User: My target is a TfoX N-terminal domain-containing protein from Actinomycetota, possibly just one domain of it, and my binder is an antibody Fv.

Target: MAVAASGKGGLMVRVPPEDTAKLLDRAHVSPMVMGGRETRGWLRIDAEGVKTKRQLESWVSRGAGYARSLPPK

Starting design: VH: QVQLVQSGAEVKKPGASVKVSCKASGYTFTDHNIHWVRQAPGQGLEWMGTIVPLIDIANYAQKFQGRVSMTRDTSTSTVYMELSSLRYEDTAVYYCARIYNPFGYYDDYSEEEKQDYWGQGTLVTVSS VL: QSVLTQPASVSGSPGQSITISCTGTSSDAGGFDLVSWYQQHPGKAPKLMIYENTKRPSGVSSRFSGSKSGNTASLTISGLQAEDEADYYCFSLDDDFDLVFGGGTKLTVL

The predicted pose of the binder on its target:
Amino acid sequence: MAVAASGKGGLMVRVPPEDTAKLLDRAHVSPMVMGGRETRGWLRIDAEGVKTKRQLESWVSRGAGYARSLPPK
Amino acid sequence: QVQLVQSGAEVKKPGASVKVSCKASGYTFTDHNIHWVRQAPGQGLEWMGTIVPLIDIANYAQKFQGRVSMTRDTSTSTVYMELSSLRYEDTAVYYCARIYNPFGYYDDYSEEEKQDYWGQGTLVTVSS
Amino acid sequence: QSVLTQPASVSGSPGQSITISCTGTSSDAGGFDLVSWYQQHPGKAPKLMIYENTKRPSGVSSRFSGSKSGNTASLTISGLQAEDEADYYCFSLDDDFDLVFGGGTKLTVL
Repeated sequence: MAVAASGKGGLMVRVPPEDTAKLLDRAHVSPMVMGGRETRGWLRIDAEGVKTKRQLESWVSRGAGYARSLPPK
Repeated sequence: QVQLVQSGAEVKKPGASVKVSCKASGYTFTDHNIHWVRQAPGQGLEWMGTIVPLIDIANYAQKFQGRVSMTRDTSTSTVYMELSSLRYEDTAVYYCARIYNPFGYYDDYSEEEKQDYWGQGTLVTVSS
Repeated sequence: QSVLTQPASVSGSPGQSITISCTGTSSDAGGFDLVSWYQQHPGKAPKLMIYENTKRPSGVSSRFSGSKSGNTASLTISGLQAEDEADYYCFSLDDDFDLVFGGGTKLTVL
């Protein structure tokens, strides 16, 4: 999975784990938290961070691009 | 009240395609993912993919990559699953579902949001 | 094939408690971290009984309880009743956040 709705108009996006620190510096970006624990390689983008078409398409392209670069299971 | 209503049963020949619809009502259509799950007779549940209506993007199970397509129409709050190159083993009941927060993202969910909603299922029979 | 392993069948007598196991592999990527349980009667859609390992949705009997320790999740049904006879599936995510169901367990009430 590469991108999904995370509720309340936001998205969760899969990213290279090594990019996490720099992407978390952006507004409206937080770690994806699963069961009270941060999930490595996933970010939560709130509704304000994806309210424009350009922002939305940028995040979608990032998630889809990374997922396609991974080896098949 | 959240409701997912699916299109009726289909009979198809091997090699054909089938398109199943799932009309959502009672909630903000773009706030939730919709999952497609099938169940062959006497078999278990099998995830096929997830459509994200907000962005019209689907995530497919590797098994179905290349012959499944999931789309949505926000004006009718409807999602579609199309399976091509049908085989006898594709005979199954196909469900659409809004599954409660399988990703575990913490938010202030209402009790209504802390529920699963499943369509009634659509039987697709592949027969010559 | 499912990567979540369940026994094919379990049985119990009315009034007893039974436990259904689900074995997966937990990881730092989030795979097999949160487990849900579904009940399915013949001809019906699955019904969510447990989510986030231990929580019950509104309207689910407290006779159903969930737990998870390491790589094993468990569904326990106390005070077994005839209507509990159904198929039960554990459910979680793999490390790619793809959805995964266990193979299912047929519960028979004798």

What does the site look like?

Advisor: It combines both ends of the target chain with a methionine-rich loop, nearby strands and a helical face bearing Leu56 and Val60. All structures and binding outcomes here are computed predictions, not measurements. Numbering is sequential along each chain; H: and L: mark the antibody's heavy and light chains, and unprefixed residues are the target's.

User: Can L:F97G be regarded as beneficial for engaging the target?

Advisor: No, it is predicted to be very detrimental. In CDR-L3, L:Phe97 rests against Met12, Met34, Thr39 and Trp42. Glycine leaves no side chain to cover this largely hydrophobic patch, which may be why the mutant has no reliable pose. The starting sequence remains the working design.

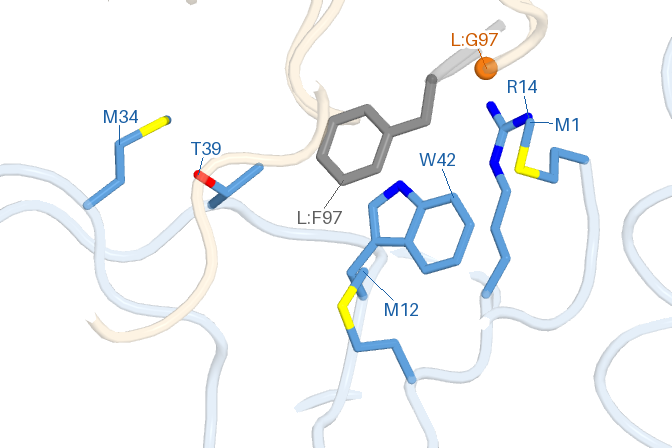
L:F97G near Met12, Met34, Thr39 and Trp42, with the old side chain gray, the new one orange and target residues blue. In every panel, a dashed line is a polar contact in that particular model; the description keeps to bonds found in a majority of the models.

User: Choose one label for L:G30M with L:D98E: beneficial, detrimental or neutral.

Advisor: Detrimental, and strongly so in the prediction. L:Gly30 in CDR-L1 only grazes Met34, while L:Asp98 in CDR-L3 hydrogen-bonds to the Met1 backbone and forms a salt bridge with Lys73. No convincing complex emerges. Added bulk or a longer acid could each disturb the fit, and neither replacement is kept.

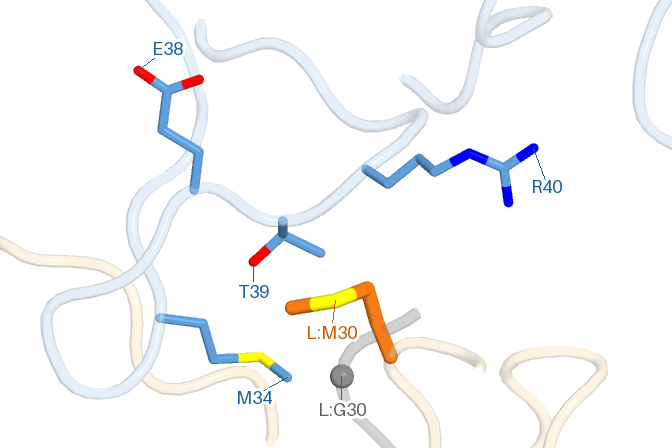
L:G30M beside Met34, Glu38, Thr39 and Arg40.

User: Is H:N33R likely to hurt the interaction?

Advisor: Yes, it is expected to hurt badly. H:Asn33 in CDR-H1 lies against Ala5 and hydrogen-bonds to its backbone. Arginine is probably too long for such a close fit, and the mutant cannot be placed with confidence, so asparagine stays.

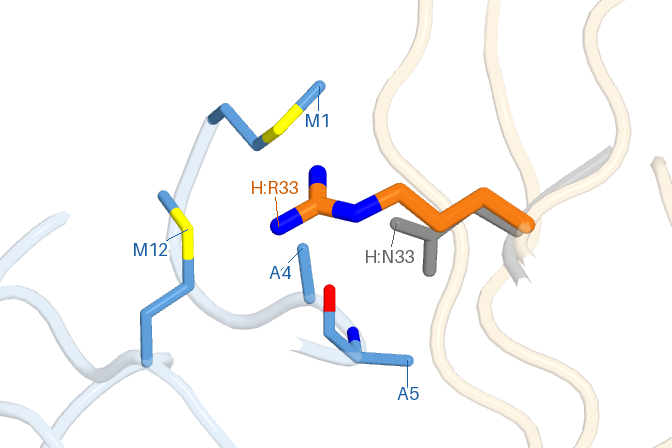
H:N33R overlaid on the working design's pose, near Met1, Ala4, Ala5 and Met12.

User: Is the H:I55D mutant worth synthesizing if my goal is tighter binding?

Advisor: No, it is predicted to bind far worse. H:Ile55 in CDR-H2 nestles among Val3, Leu11, Leu56 and Val60. Burying a carboxylate among these nonpolar side chains is likely costly, and no dependable pose is found. The working design keeps isoleucine.

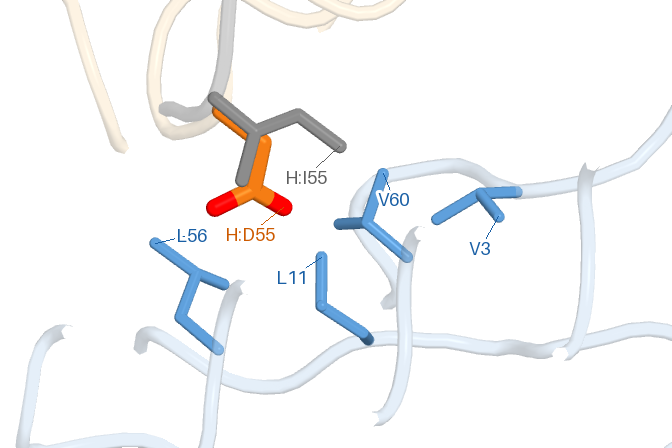
H:I55D overlaid on the working design's pose, among Val3, Leu11, Leu56 and Val60.

User: Does H:N33I with L:D33F push affinity up or down?

Advisor: Sharply down, according to the prediction. Isoleucine cannot make H:Asn33's side-chain hydrogen bond to Ala5, and phenylalanine adds bulk in CDR-L1 where L:Asp33 meets Met34. The binding mode becomes uncertain, and the pair is dropped. Both H:Asn33 mutants fit a need for a small polar residue there, though this one cannot separate the two replacements.

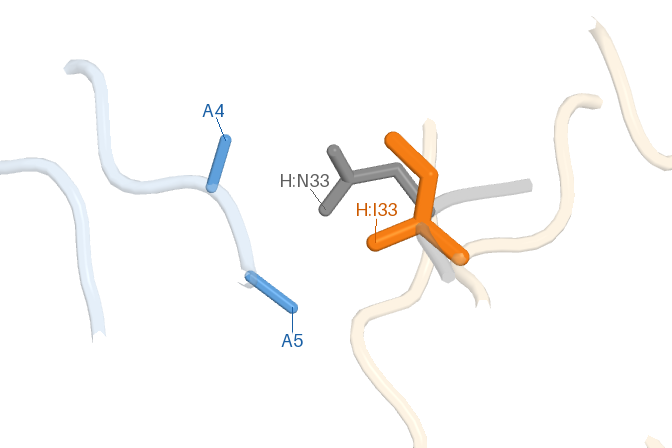
H:N33I beside Ala4 and Ala5.

User: Can H:D31L be regarded as beneficial?

Advisor: Yes, the predicted benefit is large. H:Asp31 in CDR-H1 only brushes Ala5, Gly7, Lys8 and Gly9, whereas H:Leu31 makes a backbone-to-backbone hydrogen bond with Gly7. That bond needs no particular side chain, so leucine may act by letting the loops settle differently.

Elsewhere, H:Tyr109 gains a hydrogen bond to the Ser6 backbone, and H:Phe103 and L:Phe97 reach Met32. H:Ile55 loses Leu11, H:Tyr105 loses Met32 and L:Phe97 loses Met12. This mutant becomes the working design.

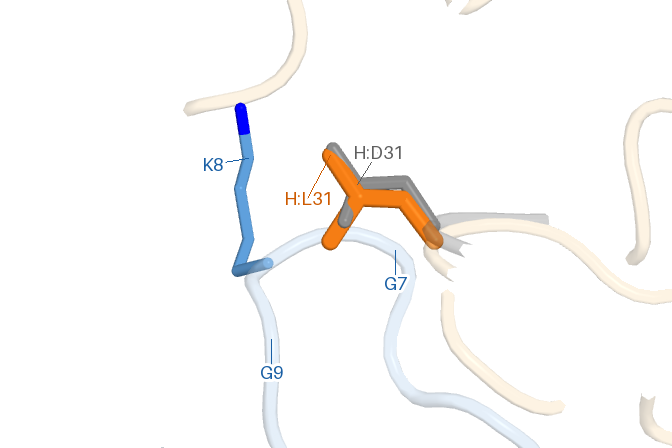
H:D31L next to Gly7, Lys8 and Gly9.

User: Which label suits H:I57F: beneficial, detrimental or neutral?

Advisor: Beneficial, by a wide predicted margin. H:Ile57 in CDR-H2 contacts just Val60, while phenylalanine spans Ala2, Val3, Val60 and Ala64. The ring seems to fill a nonpolar surface between the target's N-terminal segment and helix, where the small alanines leave room. H:Trp47 also gains contact with Met1, and H:Leu54 with Leu56. H:I57F joins the working design.

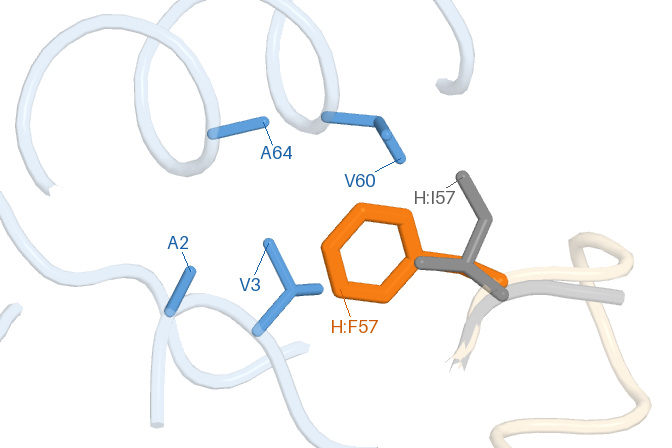
H:I57F with Ala2, Val3, Val60 and Ala64.

User: Is L:G30Q with L:D98F likely to hurt the interaction?

Advisor: Yes, a large loss is predicted. L:Gly30 merely skims Met34 and Arg37, while glutamine contacts Thr39 and Arg40 and hydrogen-bonds to the Arg40 backbone. However, L:Phe98 only leans on Met1, giving up aspartate's hydrogen bond there and its salt bridge with Lys73. L:Asp94 and H:Gln62 also release Lys73, and H:Thr50 leaves Met1, though H:Tyr106 gains Val33.

Disrupting the polar network at the target's ends is a plausible cause, but neither replacement is tested alone. Both are set aside.

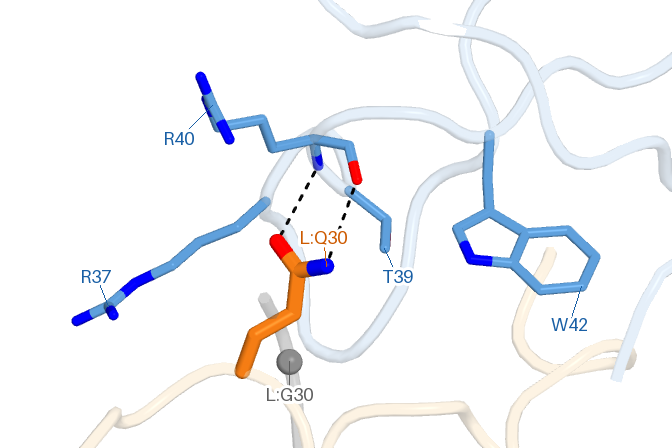
L:G30Q near Arg37, Thr39, Arg40 and Trp42.

User: Is L:D28W worth synthesizing for tighter binding?

Advisor: Probably not; predicted binding looks about the same. L:Asp28 in CDR-L1 has only glancing contact with Arg37 and Arg40, and tryptophan finds no lasting partner. H:Asp107 gains contact with Lys8 and a salt bridge with Arg44, without net benefit. The position appears peripheral, and aspartate stays.

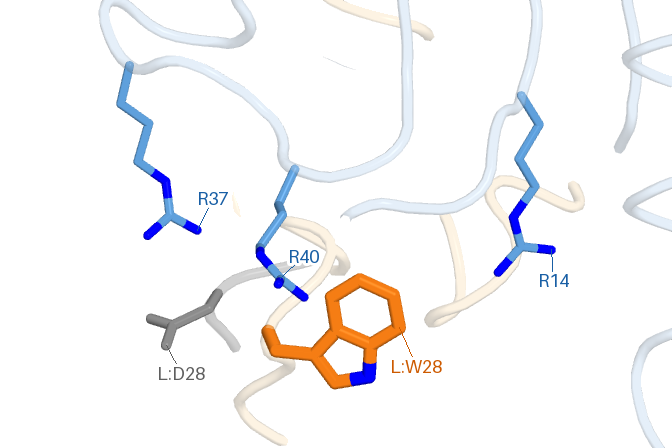
L:D28W with Arg14, Arg37 and Arg40.

User: Does H:F103L move affinity up or down?

Advisor: Neither direction, the prediction suggests. H:Phe103 in CDR-H3 sits against Met1, Ala4, Met12 and Met32. Leucine trades Met12 for Trp42 and retains the others, while H:Trp47 loses Met1. Hydrophobic bulk seems to matter more here than aromaticity. The working design is unchanged.

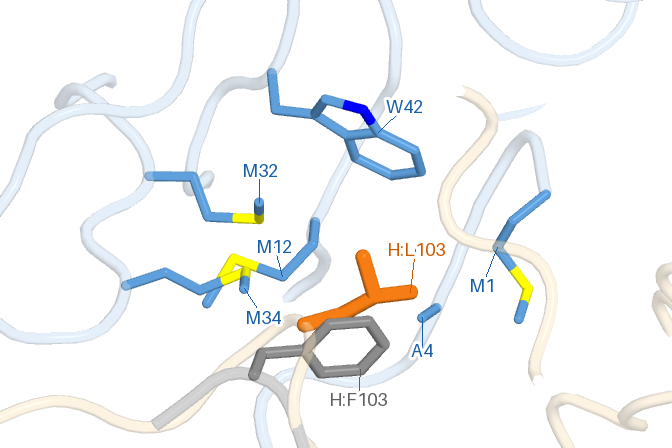
H:F103L among Met1, Ala4, Met12, Met32, Met34 and Trp42.

User: Can H:Y105P with L:F97M be regarded as beneficial?

Advisor: Yes, the pair is predicted to be beneficial. In CDR-H3, proline sits against Val33, which H:Tyr105 hardly reaches. L:Met97 keeps phenylalanine's current partners: Met32, Met34, Thr39 and Trp42. Proline may stiffen the loop, and flexible methionine may mold better to the patch, but the credit cannot be divided. Both enter the working design.

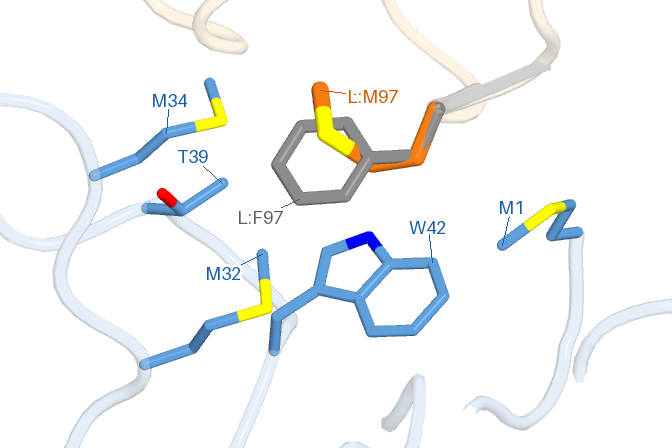
L:F97M with Met32, Met34, Thr39 and Trp42.

User: Is H:Y106D beneficial, detrimental or neutral?

Advisor: Neutral, as modelled. H:Tyr106 in CDR-H3 lies against Arg44 and hydrogen-bonds to it. Aspartate makes no persistent target contact despite its complementary charge, while the H:Asp108 backbone gains a hydrogen bond to Lys8. The Arg44 contact looks dispensable or compensated for, and tyrosine is retained.

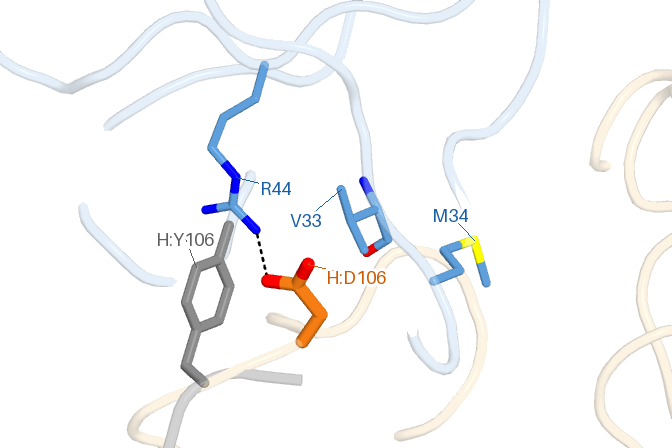
H:Y106D near Val33, Met34 and Arg44, with the previous binder overlaid on the mutant's pose.

User: Is H:P105T likely to hurt the interaction?

Advisor: No, the predicted interaction stays about the same. Threonine gives up proline's contact with Val33 and forms no stable substitute. This suggests that neither that contact nor proline's rigidity is essential, although it does not reveal which replacement drove the earlier paired gain. Proline stays.

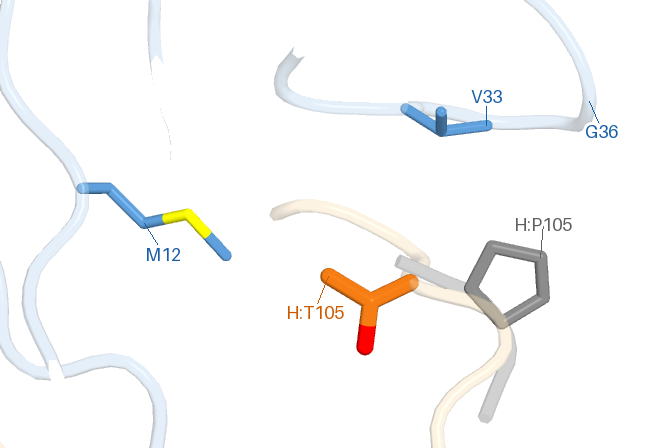
H:P105T near Met12, Val33 and Gly36.

User: Is L:D96K with L:L99R worth synthesizing for tighter binding?

Advisor: No, its predicted binding is much weaker. In CDR-L3, L:Asp96 forms salt bridges with Arg14 and Lys73 and a backbone-to-backbone hydrogen bond with Met1, while L:Leu99 scarcely meets Met1. The mutant has no trustworthy pose. Adding two positive side chains near this basic patch probably causes repulsion, though their separate effects are unknown. Neither is adopted.

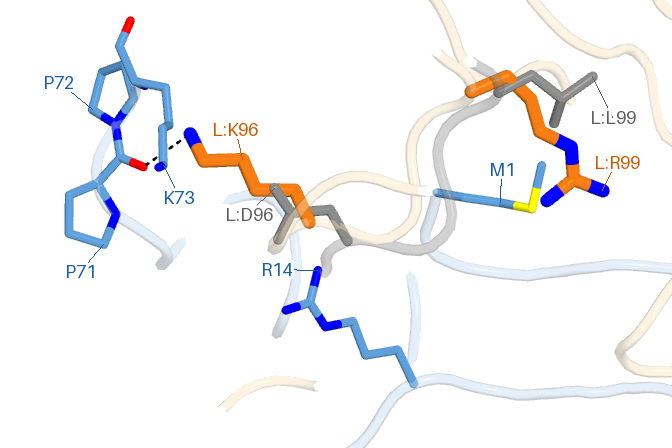
L:D96K and L:L99R near Met1, Arg14, Pro72 and Lys73.

User: Does L:M97W push affinity up or down?

Advisor: Down, with a large predicted drop. Tryptophan keeps Thr39 and Trp42 and reaches Arg14, but loses methionine's contacts with Met32 and Met34. L:Leu34 also loses Gly35, while the H:Asp108 backbone gains a hydrogen bond to Lys8. Taken with the glycine and phenylalanine results, this suggests the patch needs filling but cannot comfortably hold so large a ring. Methionine stays.

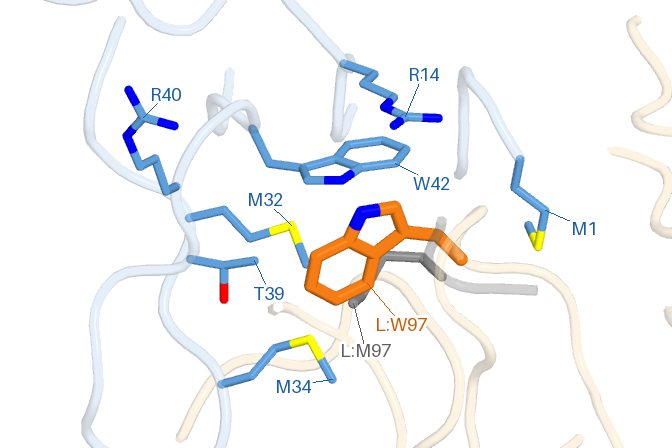
L:M97W with Arg14, Met32, Met34, Thr39 and Trp42.

User: Which design comes out best overall?

Advisor: The one carrying H:D31L, H:I57F, H:Y105P and L:F97M. It is predicted to bind far better than the starting design, with a confidently modelled interface.

Final design: VH: QVQLVQSGAEVKKPGASVKVSCKASGYTFTLHNIHWVRQAPGQGLEWMGTIVPLIDFANYAQKFQGRVSMTRDTSTSTVYMELSSLRYEDTAVYYCARIYNPFGPYDDYSEEEKQDYWGQGTLVTVSS VL: QSVLTQPASVSGSPGQSITISCTGTSSDAGGFDLVSWYQQHPGKAPKLMIYENTKRPSGVSSRFSGSKSGNTASLTISGLQAEDEADYYCFSLDDDMDLVFGGGTKLTVL

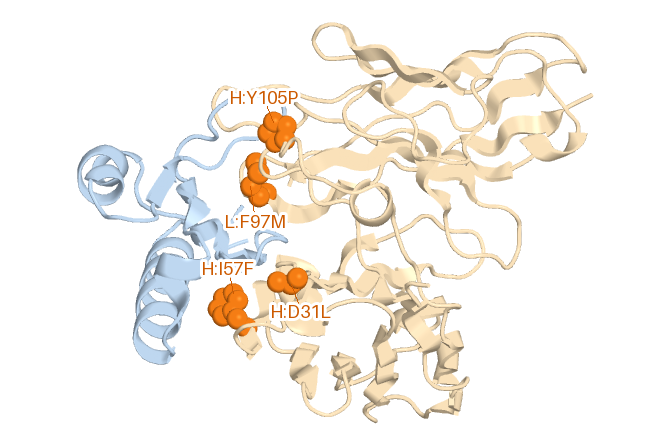
The whole final complex, with the target pale blue, the binder pale orange and side chains that differ from the start as orange spheres.

User: What does this target want from a binder?

Advisor: The predictions favor hydrophobic cover on two patches. The helical face and neighboring N-terminal residues suit nonpolar H:Ile55 and aromatic H:Phe57. The patch around Met32, Met34 and Trp42 suits methionine or phenylalanine at L:97, with phenylalanine or leucine at H:103.

They also favor hydrogen bonds to the target's N-terminal backbone, from small polar H:Asn33 and H:Asn59 and from the main chain at H:31, where leucine outperforms aspartate. Acidic L:Asp94, L:Asp96 and L:Asp98 complement Lys73, with L:Asp96 also engaging Arg14. Contacts with Met1 and Lys73 could differ if the full protein extends beyond this sequence.

L:28, H:105 and H:106 appear more tolerant. The predictions argue against aspartate at H:55, arginine at H:33, and glycine or tryptophan at L:97. Less directly, since the evidence comes from paired replacements, they disfavor disturbing the CDR-L3 aspartates or placing positive charge among them.